# Mutating a minibinder against a phosphatidylethanolamine-binding protein

The target is a phosphatidylethanolamine-binding protein from the fungal family Cordycipitaceae. The site consists mostly of loops rich in aromatic residues and prolines, and a 68-residue minibinder lies against it with two helices.

Target sequence: MPSNENAQAIMAAIATDRSKVLGVVIGDKKIEPPGFYIPRGEARALPEISFPVPNPSARYIIVSMDFDAPYPSWPFFGPVLHWVQANLVPISSSSAQEGDFVTLGMEEGSVGCIARYLSPNPPPGSTPHRYGFYLYEQPDGFDAARWAPDADGNMGNWTRIRFGLDEWEKEAGLGAMLAANYFTSN

Starting binder: QDFDADAMSEESRERARELFEEAVESAGGSSVSPRRIARGLVRYFRIVFGDIDEEFIERALRKLEERQ

Co-folded model of the target and the binder:
Amino acid sequence: MPSNENAQAIMAAIATDRSKVLGVVIGDKKIEPPGFYIPRGEARALPEISFPVPNPSARYIIVSMDFDAPYPSWPFFGPVLHWVQANLVPISSSSAQEGDFVTLGMEEGSVGCIARYLSPNPPPGSTPHRYGFYLYEQPDGFDAARWAPDADGNMGNWTRIRFGLDEWEKEAGLGAMLAANYFTSN
Amino acid sequence: QDFDADAMSEESRERARELFEEAVESAGGSSVSPRRIARGLVRYFRIVFGDIDEEFIERALRKLEERQ
């Protein structure tokens, strides 16, 4: 199993520390509380991400993984990478207050998809899988194009199985996770 | 996703074979039936690689059923 200690740690922390809970909306479903169930057919939309980010002039990266593939009782493929999006920026409002949740989005004309969002698609009859989301501040000099092919904006699908986020953090120069959340689906 | 089975490299096929063999060894301690294990393997190969050689799928299923 690849190393994902930082994801495991923050997933444990958000059970009791609300300050680390990432805002996630998929379609019309807000993930609240962490672990909220969303049927696969209602989780097809690209997630909307929000957080009271500490640096409004920084860029941000989101990573999503399924820990329980192919089944929670035998998660042999876990984690499976479901989304990596870089170059997210705060979408601010003139009425926003310090500490408010702000949506993280793409500037018009910018690119940053490293791994396109794959919605939940567990095997029929599986118990629900955990789909985690992990937010990072994007380091200076980060180049999303280094990690994604030009043609489809994907990291290469084979690398999605048994994804090692701890190792990718080091290779990409990422710091600590700022926030996390997860939903469950089958 | 526009995956082409003809584009699946020999390296990717070898990784898939190695992963399948490891999965068969792992399944001996699992509470999931061999049939469900085979379905999970095939489903995630299809998600990751798109179209998969049907002969490879059949070999995977046979090997898992032999482990019963």

Nothing here has been assayed: all structures and effects on binding are computed. Each round mutates the best binder so far, the incumbent, and is compared with it.

## Round 1: Phe3His

Phe3His seems, in the prediction, to leave affinity intact. Phe3, in the binder's N-terminal loop, rests against the target's Asn157, whereas histidine finds no lasting partner. That contact looks dispensable, and the incumbent stays.

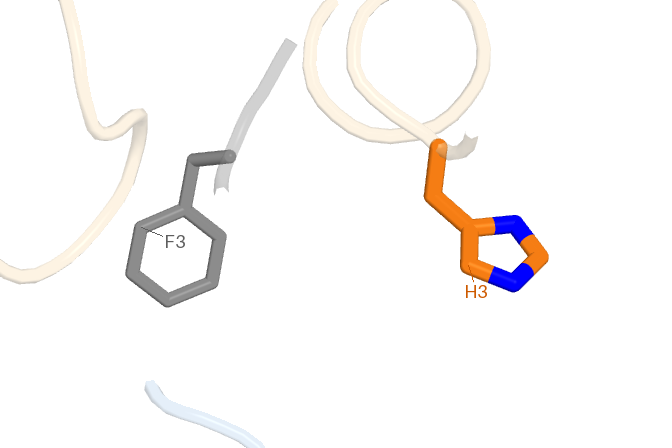
Phe3His, with the old binder overlaid on the new pose and no target residue near enough to draw; close-ups show old side chains gray, new ones orange and target residues blue. Only one of the repeated predictions is pictured each time, with dashes for its possible hydrogen bonds; the text counts only contacts that most of the models share.

## Round 2: Arg36Lys

If the binder takes on Arg36Lys, its predicted engagement will likely be preserved. Arg36, in helix 2, lies against the target's Tyr71 and shares a backbone hydrogen bond with it. Lysine could plausibly do both, but the variant's placement is uncertain, and arginine stays.

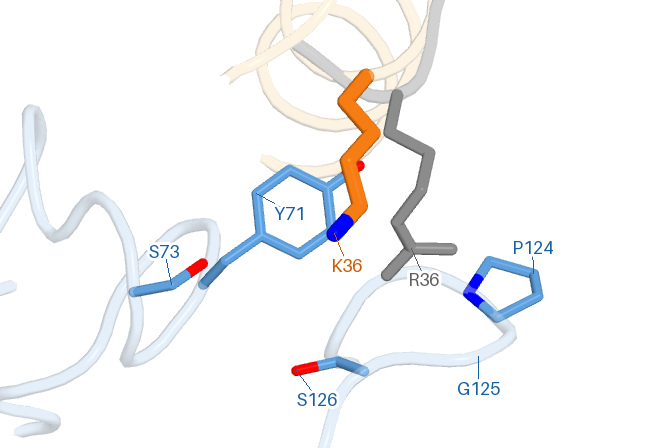
Arg36Lys beside the target's Tyr71, Ser73 and Pro124 to Ser126.

## Round 3: Arg15Phe and Arg43Gly

With Arg15Phe and Arg43Gly, the modelled hold loosens. Arg15, in helix 1, touches the target's Trp158; Arg43, in helix 2, hydrogen-bonds and packs along the target's Asn121 to Pro124. Glycine would give up that packing and may destabilize the helix, but the variant docks unreliably and neither mutation can be singled out.

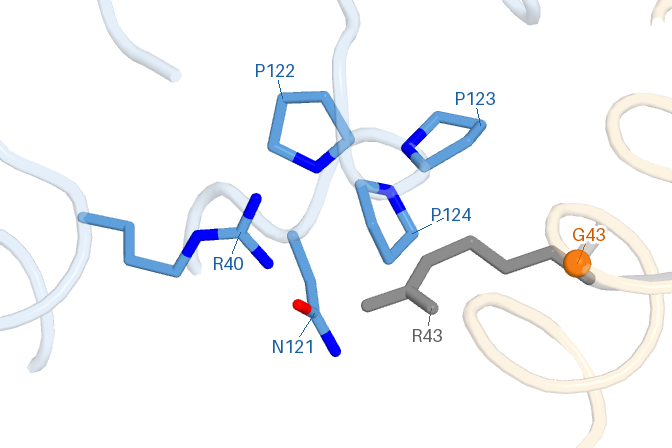
Arg43Gly near the target's Arg40 and Asn121 to Pro124.

## Round 4: Ala23Gln and Ile37Ser

Introduced together, Ala23Gln and Ile37Ser compromise the predicted affinity. Ala23 in helix 1 and Ile37 in helix 2 both meet the target's Trp74, and Ala23 also touches its Phe76. No dependable pose emerges; polar side chains presumably suit this aromatic patch poorly.

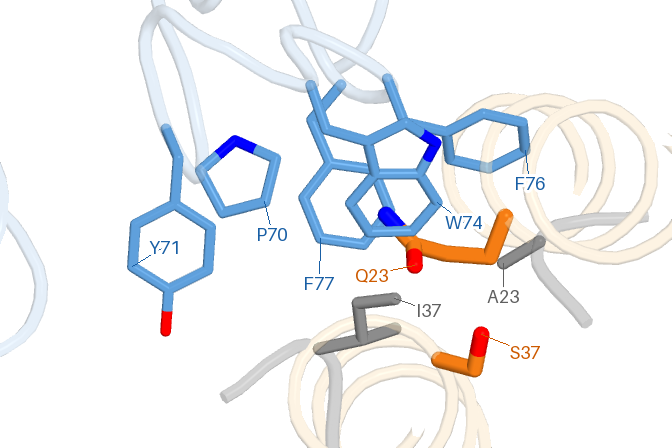
Ala23Gln and Ile37Ser overlaid on the earlier pose, with the target's Trp74, Phe76 and Phe77.

## Round 5: Leu41Pro

The Leu41Pro variant is expected to bind less tightly than the incumbent. Leu41 sits against the target's Phe77 from the middle of helix 2. Proline lacks both leucine's reach and a backbone amide hydrogen, so it probably disturbs the helix, though the resulting pose is unresolved.

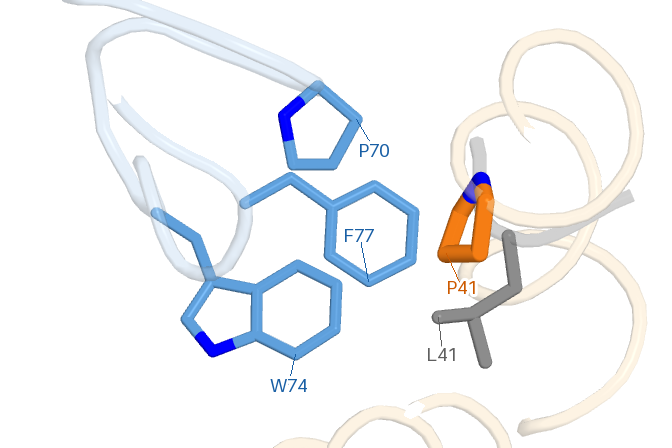
Leu41Pro beside the target's Pro70, Trp74 and Phe77.

## Round 6: Ala23Pro

Following Ala23Pro, the binder is predicted to bind less tightly. Alanine's methyl tucks against the target's Trp74 and Phe76, while the proline variant has no clear placement. The ring may crowd this spot or kink helix 1.

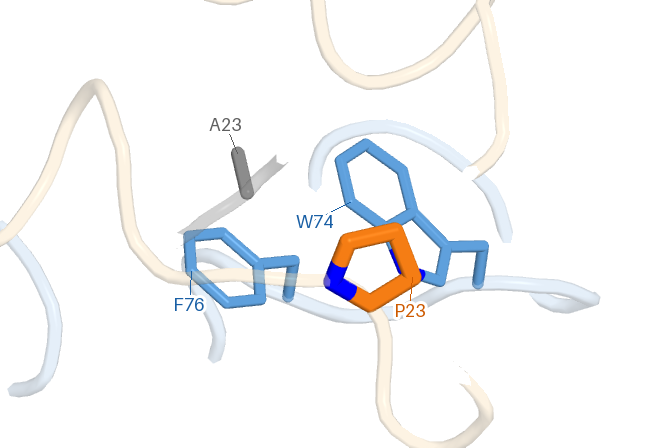
Ala23Pro overlaid on the earlier pose, with the target's Trp74 and Phe76.

## Round 7: Ala16Val and Gly40Tyr

Ala16Val with Gly40Tyr seems to leave computed affinity intact. In helix 1, valine loses Ala16's steady contact with the target's Trp158. In helix 2, tyrosine trades Gly40's backbone hydrogen bond to the target's Tyr71 for packing against its Pro70, Phe77 and Pro123. The binder shifts, and its Ser26 leaves the target's Trp74. Gains and losses may cancel; the starting design remains the incumbent.

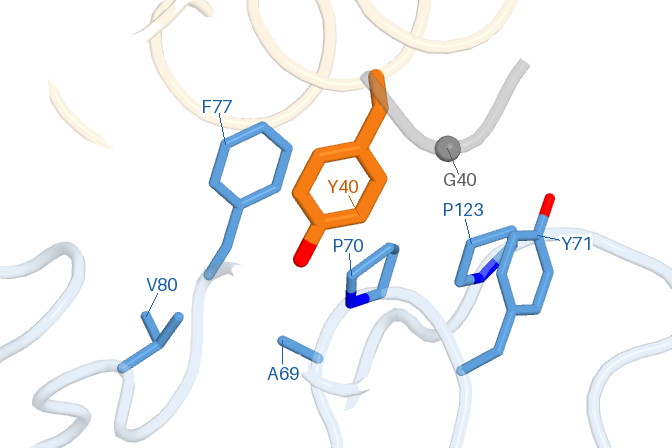
Gly40Tyr among the target's Pro70, Tyr71, Phe77 and Pro123.

## Round 8: Arg43Val and Val48Ile

If the binder takes on Arg43Val and Val48Ile, its predicted engagement will likely be enhanced. Val43 keeps only the contact with the target's Pro123, but removes a positive charge from beside the target's Arg40. At the end of helix 2, Ile48 retains the target's Asn157 and Ile161 and exchanges Trp158 for Arg160. Elsewhere, the binder's Ser12 gains a hydrogen bond to Trp158, and its Tyr44 reaches the target's His129. Less repulsion or better packing could be responsible, and both mutations enter the incumbent.

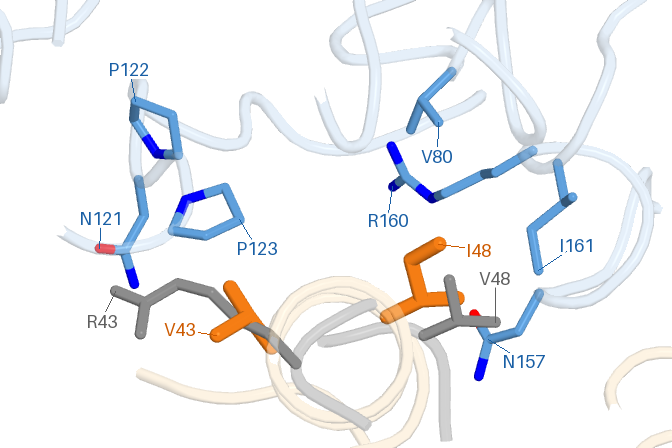
Arg43Val and Val48Ile, with the target's Pro123, Asn157, Arg160 and Ile161.

## Round 9: Tyr44Phe

With Tyr44Phe, the modelled hold loosens. Tyr44, in helix 2, hydrogen-bonds to the target's Asp66 and His129 from a largely nonpolar pocket. Phenylalanine keeps the target's Phe77 and Val80 and gains Ile161, but loses those bonds along with Ala69, Pro70 and Pro123. In this incumbent, the hydroxyl appears to help seat the ring.

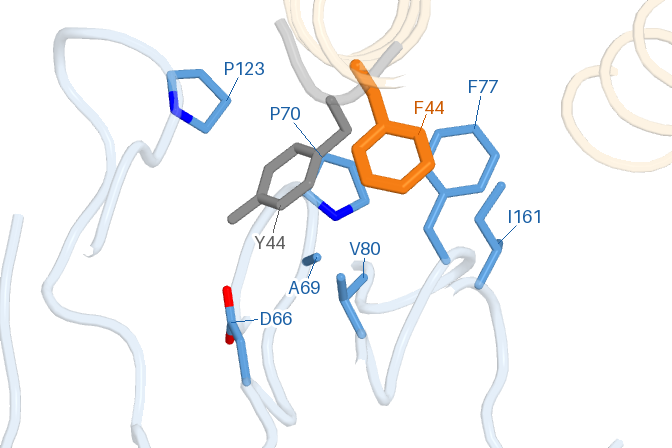
Tyr44Phe among the target's Asp66, Phe77, Val80 and Ile161.

## Round 10: Val43Leu and Tyr44Arg

Introduced into the binder, Val43Leu and Tyr44Arg severely compromise predicted affinity, and no credible pose remains. Leucine adds modest bulk beside the target's Pro123, while arginine replaces a ring with a charge against the target's Phe77 and Val80. Arginine is the likelier cause, though it is not tested alone.

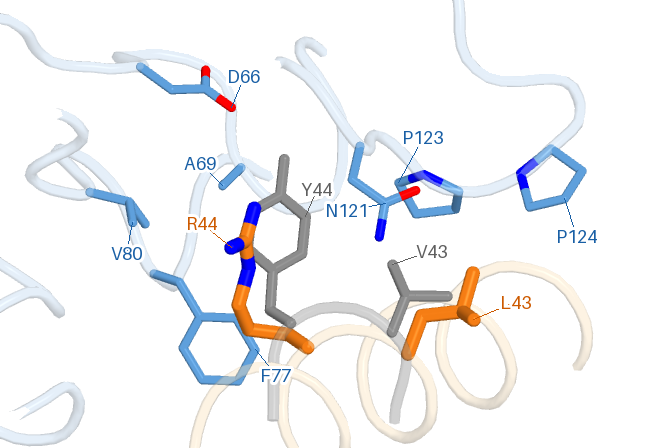
Val43Leu and Tyr44Arg near the target's Asp66, Phe77, Val80 and Pro123.

## Round 11: Ser12Gln

The Ser12Gln variant should, by prediction, bind less tightly than the incumbent. Ser12, early in helix 1, hydrogen-bonds to the target's Trp158, which glutamine only grazes. The binder's Tyr44 also loses the target's His129. The longer side chain seems poorly placed in this pose.

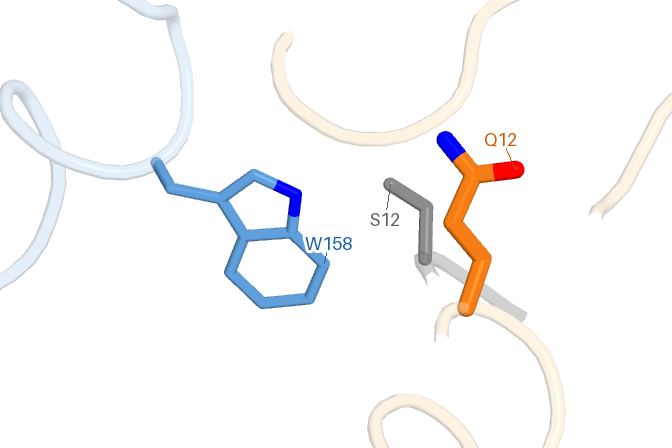
Ser12Gln beside the target's Trp158.

## Round 12: Glu22Trp

Following Glu22Trp, the binder is predicted to bind far less tightly. Glu22, in helix 1, leans on the target's Phe76 and forms a salt bridge with its Arg162. Tryptophan removes the charge and adds much bulk; with no trustworthy pose, either could be at fault.

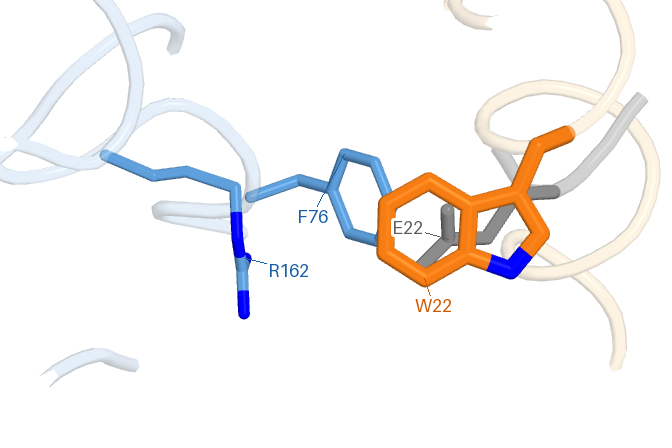
Glu22Trp beside the target's Phe76 and Arg162.

## Round 13: Ala23Lys

Ala23Lys seems to diminish computed affinity sharply. A long, charged side chain replaces the methyl against the target's Trp74 and Phe76, and the binder no longer docks convincingly. Together with the proline and glutamine variants, this suggests a close fit suited to alanine.

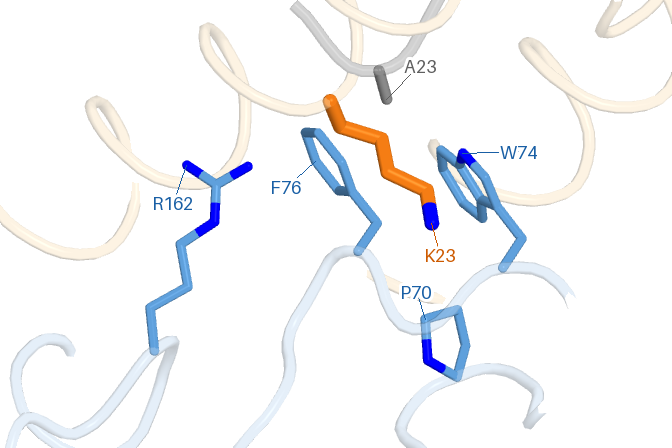
Ala23Lys overlaid on the earlier pose, with the target's Trp74, Phe76 and Arg162.

## Round 14: Gly40Ile and Tyr44Trp

If the binder takes on Gly40Ile and Tyr44Trp, its predicted engagement will likely be badly impaired. These positions lie a helical turn apart, facing the target's Tyr71 and Pro70. Enlarging both may overfill the space, but the pose is doubtful. Size at binder position 40 alone is an unlikely explanation, since tyrosine was accommodated there.

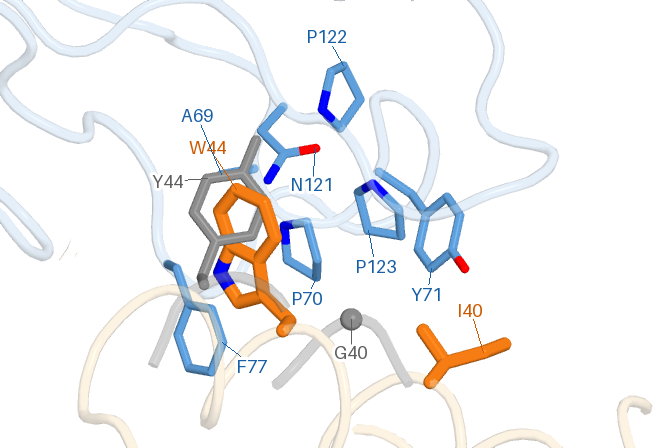
Gly40Ile and Tyr44Trp near the target's Pro70, Tyr71, Phe77 and Pro123.

## Round 15: Gly40Ala

With Gly40Ala, the modelled hold tightens. Glycine's backbone hydrogen bond to the target's Tyr71 gives way to packing against that residue and Pro70. The binder's Leu19 and Phe45 gain the target's Ile161, although its Ser26 leaves Trp74. The methyl probably fills a small gap and steadies helix 2. Ala40 joins the incumbent.

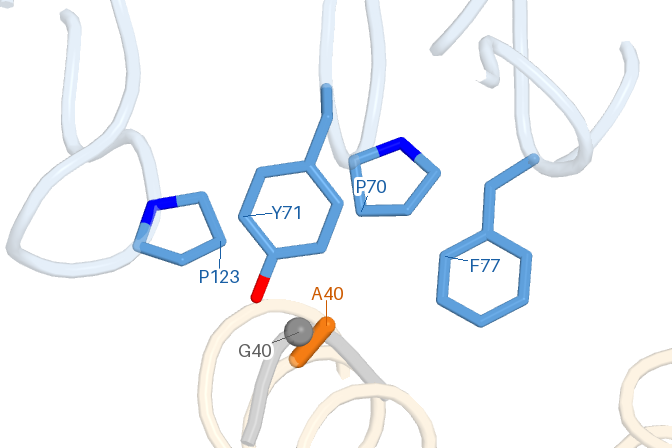
Gly40Ala beside the target's Pro70, Tyr71, Phe77 and Pro123.

## Round 16: Ser12Val and Ala16Val

Introduced together, Ser12Val and Ala16Val compromise the predicted affinity. Val12 cannot make serine's hydrogen bond to the target's Trp158 and scarcely reaches the ring, while position 16 only brushes it before and after. The lost bond has no evident replacement, and two β-branched residues may also weaken helix 1.

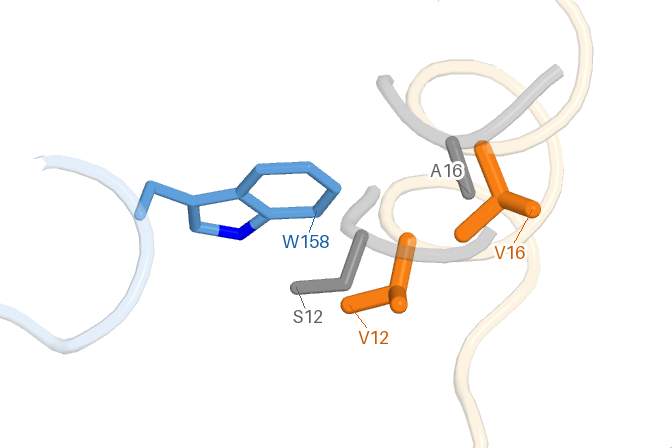
Ser12Val and Ala16Val beside the target's Trp158.

## Round 17: Ser12Gln and Tyr44Phe

The variant with Ser12Gln and Tyr44Phe is expected to bind far more tightly than the incumbent. The binder shifts, giving up hydrogen bonds from Ser12 to the target's Trp158 and from Tyr44 to its Asp66. Gln12 now lies against Trp158, joined by the binder's Met8 and Leu19, while Phe44 nestles among the target's Pro70, Phe77, Val80 and Ile161. The binder's Glu22 loses its salt bridge, so that link is evidently not essential.

Each mutation was unfavorable alone, before Ala40 was present. The new pose may let packing outweigh the lost polar bonds, but whether this depends on the pairing, on Ala40 or on both is unresolved. Both mutations are kept.

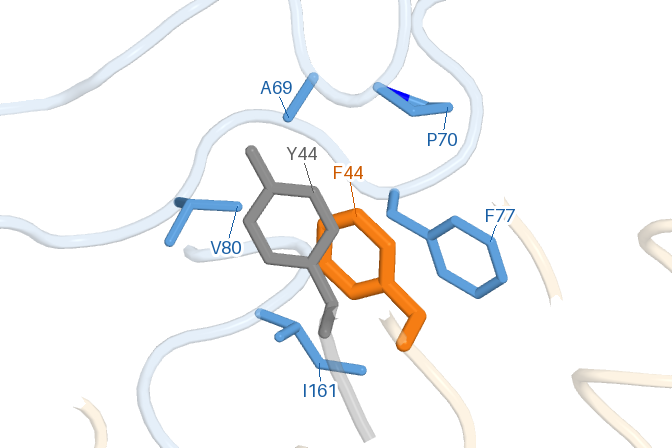
Tyr44Phe, with the old binder overlaid on the new pose, among the target's Pro70, Phe77, Val80 and Ile161.

## The final design

The best design carries Ser12Gln, Gly40Ala, Arg43Val, Tyr44Phe and Val48Ile. It is predicted to bind far better than the starting binder, with a confidently modelled interface.

Final binder: QDFDADAMSEEQRERARELFEEAVESAGGSSVSPRRIARALVVFFRIIFGDIDEEFIERALRKLEERQ

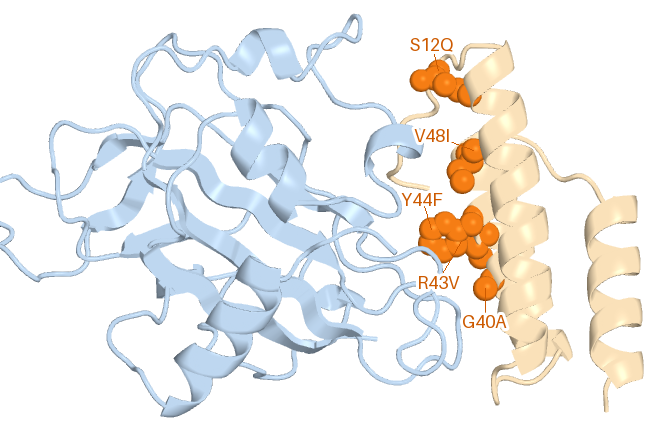
The final complex, with the target pale blue, the binder pale orange and side chains that differ from the start as orange spheres.

## What this target wants

The predictions favor close, mostly nonpolar packing. On binder helix 1, Gln12, Arg15, Ala16 and Leu19 surround the target's Trp158, and a small Ala23 fits against its Trp74 and Phe76. On helix 2, alanine suits position 40 against the target's Pro70 and Tyr71, aliphatic Ile37 and Leu41 cover its Trp74 and Phe77, and Ile48 meets its Ile161. Binder position 44 favors a six-membered aromatic ring: tyrosine in the earlier pose, phenylalanine alongside Gln12 and Ala40. Valine at 43 is favored together with Ile48, possibly because it removes a charge near the target's Arg40.

The predictions disfavor proline within the helices, long or charged residues at binder position 23, tryptophan at 22, and the tested pairs placing arginine or tryptophan at 44. They also suggest judging positions 12 and 44 in context, since their preferences change with the rest of the binder.